Researcher: The target is the N-acetyltransferase domain of alpha-tubulin N-acetyltransferase 1 from Trypanosoma cruzi.

Target sequence: SQVALLPKLSLPDGVTVWDGTALEYERRCNNVDEHAVHLMQTINILGIRSKEAQCLNTVLTSVARLRENRQARVYLLCQDGYGVGILKMGVKKLFVTHPSYSSLVEIDPLCVLDFFVDTSFQRKGFGKTLFDAMLLNEGLNPGEVAIDRPSVKFLAFLQKYYGLVEYTPQSNNFVVFHRYF

Starting minibinder sequence: MIELIEFIMELLRSIYRAVKAYMDRNGSKLSKEVQKRYKDFEYDFQRALQELDDLKNEVEDELQ

In silico complex, binder last:
């Protein structure tokens, strides 16, 4: 299975948060038995699997990208010593359409930039666990994030678990729900 | 090359803000055709920023 291709991690079940600074600290100061190496390998592998699952031209989540953008962070879900899901968040300046305004509205939302749960672990509530952990850590209500090019499946997830439905289509392909405003 | 793309994106943002300031002040006095041209501009602006951001990310991948 795909879990068998990932290294085992020294992390508890649940969600941890990693940015470039935290990963460098872990590599330098907490790499017993290659723990930090395995963590970074896990992030990179799940990022590649996310790219493949979405049929994208580029990897959206990687250690290299987290090093390049210090405002981005990845939420990593672990189960039984293995990484099973990622959720990448970052702030972006967006100009967006809203039907109540005559011109584009300039906002700086925290954005969902990548969201992937391993296929063997889908439909077991881990997506909700990961997203809820993010909302709690960020101090946000569900509608207070923007979503970069969400799939139909992800939009259905957001409707099902958080009641997020109404938004104005954007030519930049971000989704900003009306409840954001 | 990355820094150039980021500079161009910020220039586009500044241009949009200037056009928006004018249209916020004067748009209701202008014809429906001009107002439609402004909406077309806004659509193109959103897409241009997205395309530049995509280009930036692709260049970053090539340079790694």
């Amino acid at each position: 299975s795909q879990v068998a291709l990932l290294p085992k991690l020294s992390l508890p079940d649940g969600v941890t948060v990693w940015d470039g600074t935290a990963l460098e600290y872990e590599r330098r100061c907490n790499n017993v038995d290659e723990h930090a190496v395995h963590l970074m390998q896990t992030i990179n592998i799940l990022g590649i699997r996310s790219k493949e699952a979405q049929c994208l031209n580029t990897v959206l989540t990687s250690v290299a990208r987290l090093r390049e953008n210090r405002q981005a962070r990845v939420y990593l879900l672990c189960q039984d010593g293995y990484g099973v899901g990622i959720l990448k968040m970052g702030v972006k300046k967006l100009f967006v359409t809203h039907p109540s305004y005559s011109s584009l509205v300039e906002i700086d939302p925290l954005c969902v930039l990548d969201f992937f749960v391993d296929t063997s672990f889908q439909r077991k509530g881990f997506g909700k666990t990961l997203f809820d952990a993010m909302l709690l850590n960020e101090g946000l209500n569900p509608g207070e994030v923007a979503i970069d090019r969400p799939s139909v499946k992800f939009l259905a997830f957001l409707q099902k678990y958080y009641g997020l439905v109404e938004y104005t289509p954007q030519s930049n392909n971000f989704v900003v729900f009306h409840r954001y405003f | 090359m990355i820094e150039l793309i980021e500079f161009i994106m910020e220039l586009l943002r500044s241009i949009y803000r200037a056009v928006k300031a004018y249209m916020d002040r004067n748009g209701s006095k202008l014809s429906k055709e001009v107002q439609k041209r402004y909406k077309d501009f806004e659509y193109d602006f959103q897409r241009a920023l997205q395309e530049l951001d995509d280009l930036k990310n692709e260049v970053e991948d090539e340079l790694q």

Modeller: All structures and binding outcomes here are computed predictions, and none comes from an experiment.

Researcher: What happens with Y38→T and R47→Y, both in the binder's second helix?

Modeller: This variant ranks far worse than the starting sequence. Binder Y38 hydrogen-bonds to target S103, whereas the shorter threonine finds no lasting partner. Binder R47 rests against target S171 and bonds to its backbone, but tyrosine only grazes it. The binder also shifts, rearranging its first helix's contacts around target F95. Either substitution could be responsible, and neither is kept.

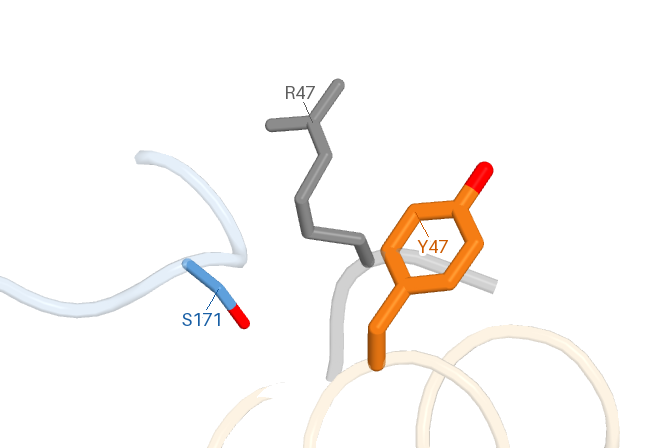
R47→Y beside target S171, with the old side chain in gray, the new one in orange and the target in blue. Throughout, dashed lines are the polar contacts of just the one model drawn; the description keeps to bonds found in a majority of the models.

Researcher: What about D24→E in the first helix with Y43→V in the second?

Modeller: The pair ranks better and becomes the parent sequence. Binder position 24 stays at the fringe, near target S103. Valine gives up most of binder Y43's contact with target S171, and binder Q46 and R47 lose their hydrogen bonds to that serine. Meanwhile, binder K20 gains a hydrogen bond to the backbone of target L104. That may outweigh the losses, but neither substitution can be credited separately.

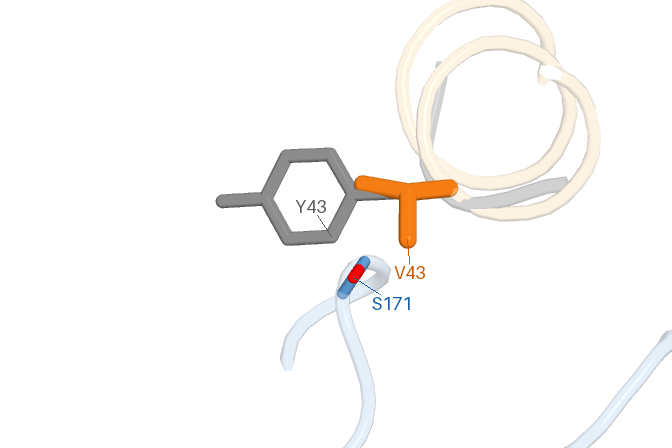
Y43→V beside target S171.

Researcher: How does R17→G, in the first helix, fare?

Modeller: It is predicted to weaken binding greatly. Binder R17 forms a salt bridge with target E106, despite lying near the positive target K93. With glycine, the binder cannot be placed reliably on the target. Losing the bridge may matter, and so may glycine's tendency to destabilize helices.

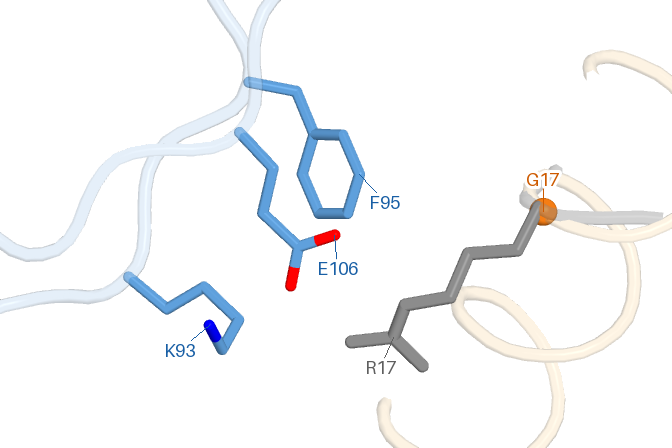
R17→G laid onto the parent's pose, with target K93, F95 and E106.

Researcher: And Q46→V, in the middle of the second helix?

Modeller: That variant underperforms the parent sequence in silico. Binder Q46 hydrogen-bonds to target Q170 and the backbone of target F95. Valine still sits against target L104 and S171 and adds N172, but its side chain cannot form hydrogen bonds. Filling the space is apparently not enough here.

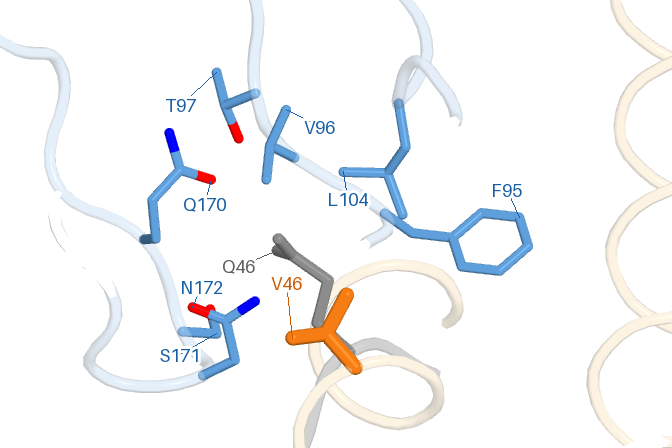
Q46→V among target F95, L104, Q170, S171 and N172.

Researcher: What does E60→L do, toward the end of that helix?

Modeller: The ranking is essentially unchanged, so the parent sequence stays. Binder E60 pairs with target R65 but also lies near the negative target E68. Leucine drops the salt bridge and leans against E68. The lost attraction and the relieved repulsion may roughly cancel.

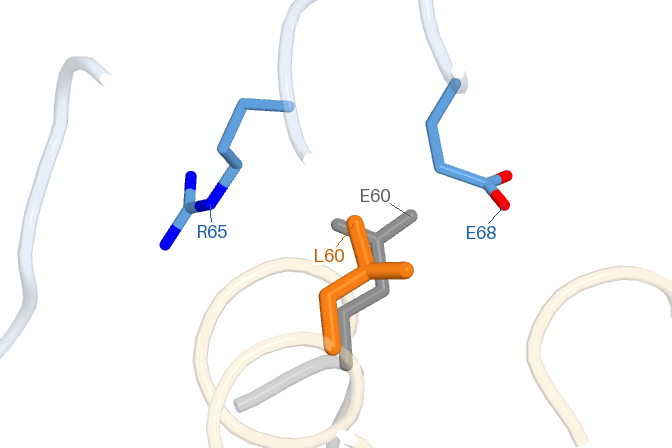
E60→L with target R65 and E68.

Researcher: Suppose Y16→V in the first helix comes with D53→E in the second.

Modeller: By the model, that variant is far less likely to bind. In the parent sequence, binder Y16 lays its ring against target F95 and L104 and hydrogen-bonds to the L104 backbone, while binder D53 forms a salt bridge with target K92. The variant has no dependable placement from which to read new contacts. Removing the ring is chemically more drastic than lengthening an acid, so I suspect position 16, though the pair cannot prove it.

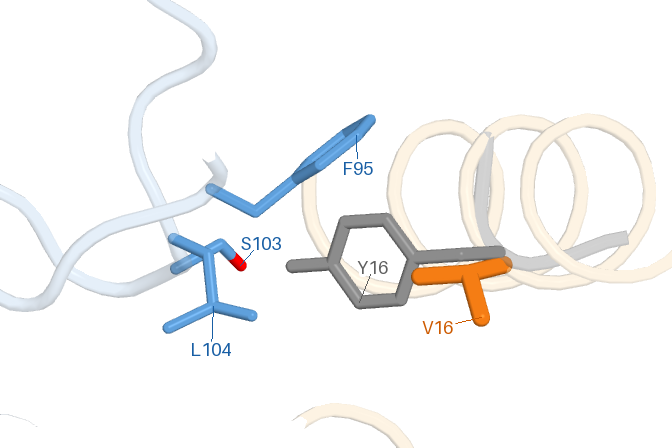
Y16→V laid onto the parent's pose, with target F95, S103 and L104.

Researcher: What about E24→V alone, near the end of the first helix?

Modeller: It ranks worse. Glutamate and valine both merely brush target S103, so the local contacts do not explain it, although distant binder D61 loses its contact with target T58. A branched, nonpolar residue may be a poor fit for this peripheral helix position.

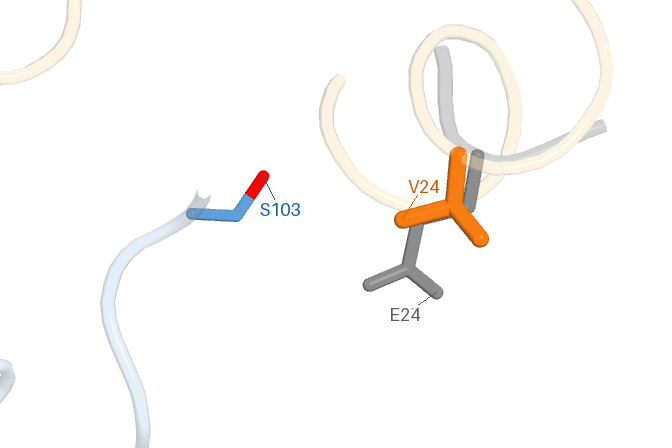
E24→V beside target S103.

Researcher: How does R47→F, in the second helix, compare with the parent sequence?

Modeller: Weaker binding is predicted. The flexible binder R47 lies along target S171, which the rigid ring hardly reaches. Further along, binder D61 loses its salt bridge with target R65. Tyrosine makes similarly poor contact at position 47, suggesting that aromatic rings do not suit this polar spot.

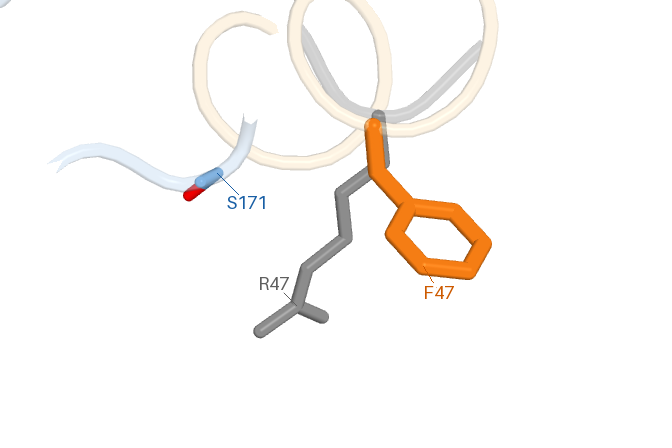
R47→F beside target S171.

Researcher: And Y16→F with Y38→L, one in each helix?

Modeller: Together they underperform by a wide margin in silico. Binder F16 keeps the ring contact with target F95 and L104 but loses the hydrogen bond to the L104 backbone. Binder L38 cannot replace tyrosine's bond to target S103, and binder K20 also comes away from that serine. The tyrosine hydroxyls appear to help hold this target loop, though their separate shares are unknown.

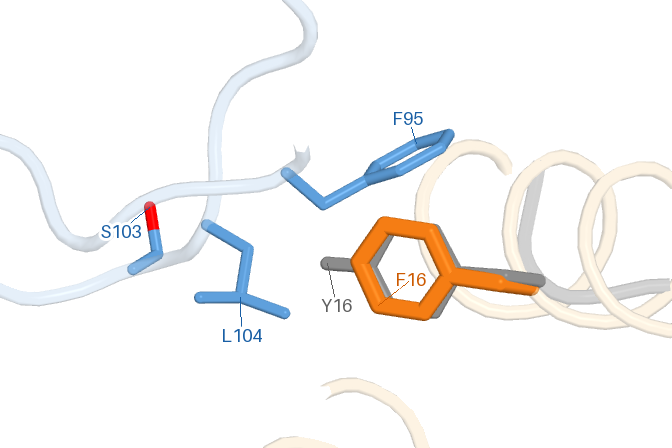
Y16→F with target F95, S103 and L104.

Researcher: What comes of E24→A in the first helix plus N57→F in the second?

Modeller: This variant ranks worse. Alanine loses binder E24's faint contact with target S103. Binder N57 only skims target R65, whereas phenylalanine settles against target T58, L60 and R65 and bonds to R65 through its own backbone. Those gains do not explain the decline. Since valine at position 24 also underperforms, losing the glutamate may contribute.

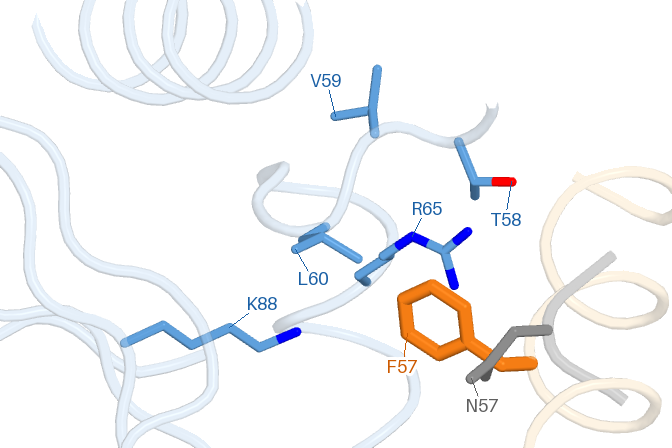
N57→F with target T58, V59, L60, R65 and K88.

Researcher: What does the charge reversal E42→R do in the second helix?

Modeller: It makes binding less likely, by the model. Binder E42 touches target L104 and hydrogen-bonds to its backbone. Arginine lies against target S103 and L104 but bonds to the backbone of target S102 instead, and binder K39 loses its own bond there. Glutamate accepts hydrogen bonds while arginine donates them, so this site seems to prefer an acceptor.

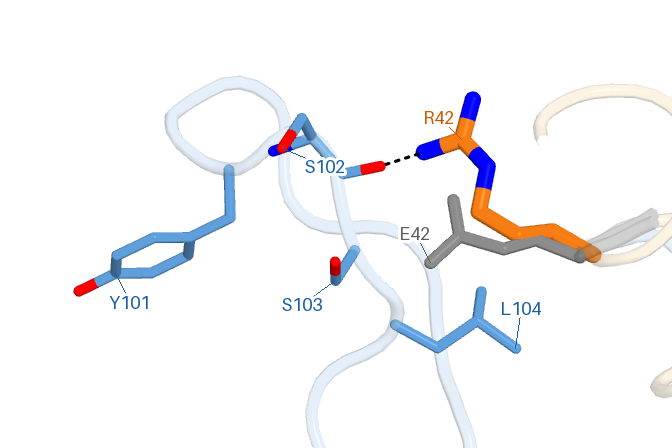
E42→R with target Y101, S102, S103 and L104.

Researcher: And D61→Y, near the binder's C-terminus?

Modeller: It ranks about level with the parent sequence and is not carried forward. Binder D61 touches target T58 and forms a salt bridge with target R65. Tyrosine loses the bridge but covers target T58 and V59. The broader contact plausibly makes up for the missing charge pair.

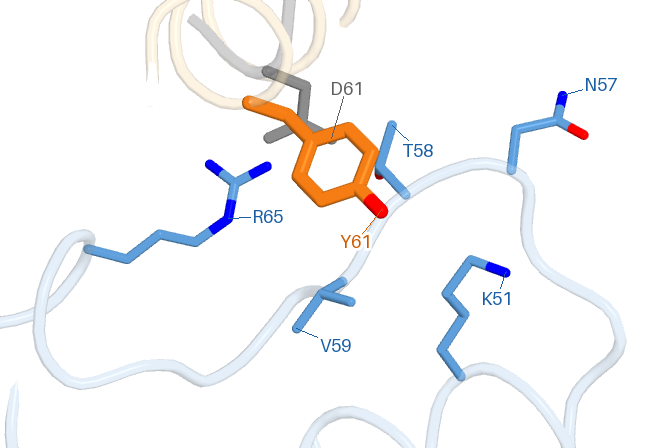
D61→Y with nearby target residues including T58, V59 and R65.

Researcher: How about E42→K together with L49→V, both in the second helix?

Modeller: The combination is predicted to weaken binding. Like arginine, binder K42 moves its hydrogen bond from the backbone of target L104 to that of S102, and binder K39 again loses its bond. Binder L49 reaches target F95, but the shorter valine makes no stable contact. New contacts elsewhere, including binder R17 with target F95, apparently do not compensate. Either substitution could account for the drop.

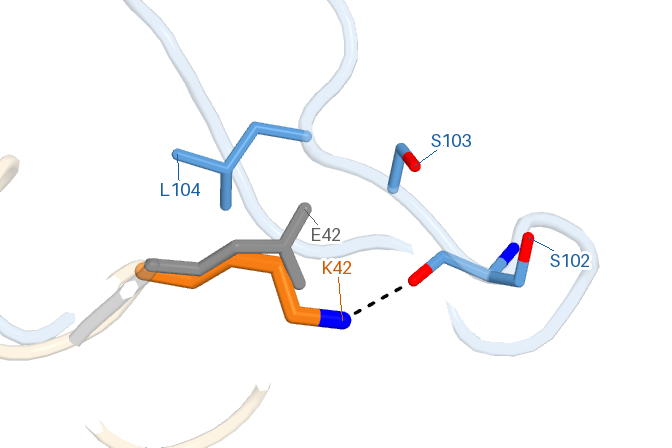
E42→K with target S102, S103 and L104.

Researcher: What if L49→H is paired with Q64→K at the binder's tip?

Modeller: The variant underperforms in silico. Histidine gives up binder L49's nonpolar contact with target F95 and only grazes target K93. Binder Q64 has no regular partner, while lysine meets target A64 and forms a salt bridge with target E68. Binder Q50 also gains contact with target F174. My inference is that these additions cannot repay the loss at target F95, which valine at position 49 also suffers.

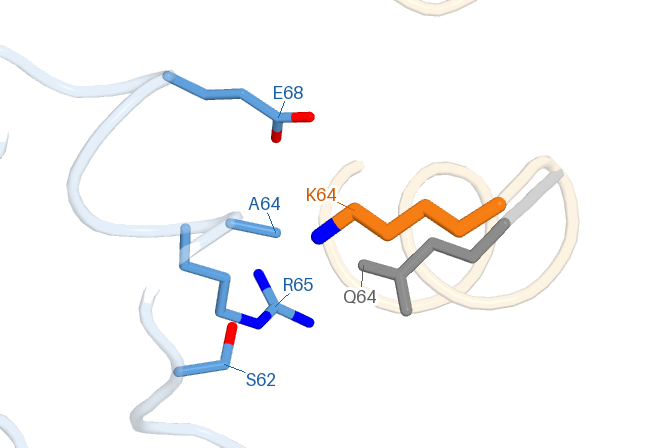
Q64→K with target S62, A64, R65 and E68.

Researcher: What about the neighboring second-helix substitutions Q46→R and R47→K?

Modeller: They rank far worse than the parent sequence. Binder R46 keeps glutamine's hydrogen bonds and adds others to target T97 and S171. However, lysine loses binder R47's contact with target S171, binder Q50 leaves target N172, and binder D61 leaves target T58. The bulkier residue at position 46 may disturb its neighbors, or losing R47 may be costly. Extra hydrogen bonds do not guarantee a better prediction.

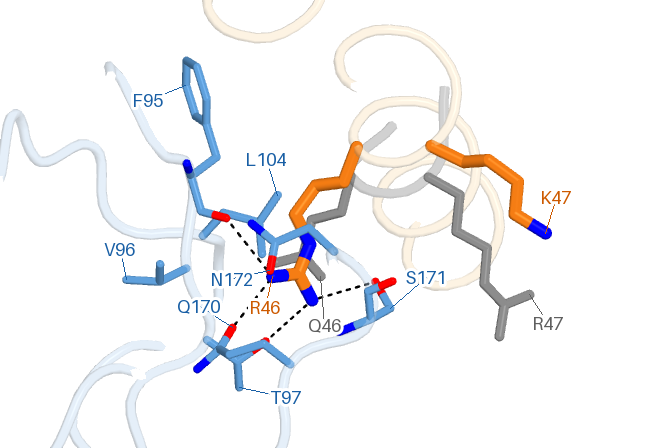
Q46→R and R47→K among target F95, T97, L104, Q170, S171 and N172.

Researcher: Does E51→A, in the same helix, change anything?

Modeller: Predicted binding stays about the same, and the parent sequence is retained. Neither side chain engages the target consistently, which probably explains the tolerance. Binder D61 loses its contact with target T58 at no evident cost.

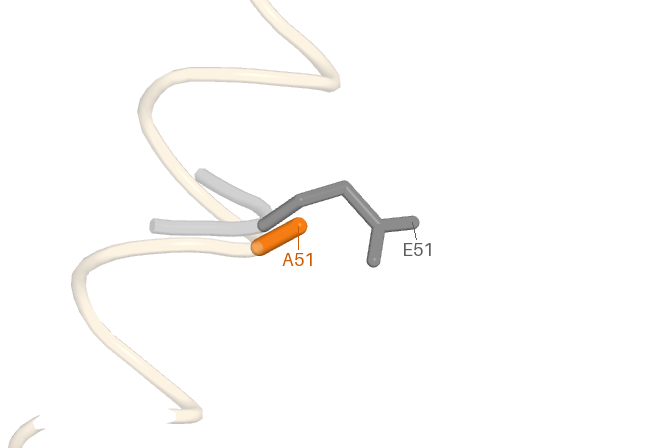
E51→A, with no target residue close enough to be drawn.

Researcher: And Q50→R, next door?

Modeller: It outperforms the parent sequence in silico and is kept. Binder Q50 simply rests against target N172. Arginine preserves that contact, hydrogen-bonds to the N172 backbone and forms a salt bridge with target D148. It also lies against target R149, but the new interactions seem to outweigh the repulsion between those positive charges.

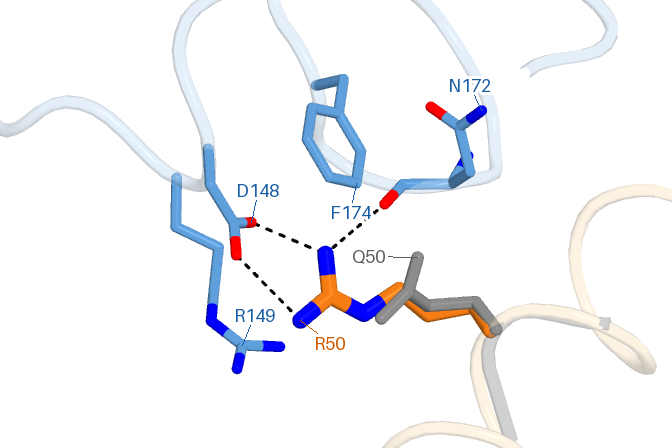
Q50→R with target D148, R149, N172 and F174.

Researcher: Which design is best overall?

Modeller: The one carrying D24→E, Y43→V and Q50→R. It ranks far better than the starting sequence, and its interface is predicted with confidence.

Final sequence: MIELIEFIMELLRSIYRAVKAYMERNGSKLSKEVQKRYKDFEVDFQRALRELDDLKNEVEDELQ

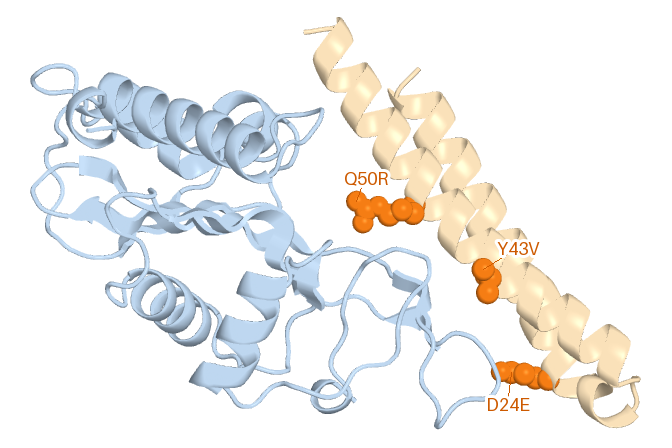
The final complex, with the target in pale blue, the binder in pale orange and side chains that differ from the start as orange spheres.

Researcher: So what does this target want from a binder?

Modeller: The predictions favor large nonpolar side chains around target F95 and L104, supplied by binder Y16, F45 and L49, although F45 is never varied. Around them they favor hydrogen bonds: tyrosines at binder positions 16 and 38 and glutamate at 42 for target S103 and L104, and glutamine at binder position 46 for target Q170 and the F95 backbone. The evidence for positions 16, 38 and 49 comes only from paired substitutions.

They also favor arginine at binder position 17 facing target E106, at 47 beside target S171, and at 50 reaching target D148. Binder E24 and V43 are favored as a pair. Binder positions 51, 60 and 61 each tolerate the substitution tried.

The predictions argue against glycine at binder position 17, valine at 24 or 46, a positive charge at 42 and an aromatic ring at 47. They also suggest that new contacts at the edge of the interface are a poor trade for those around target F95.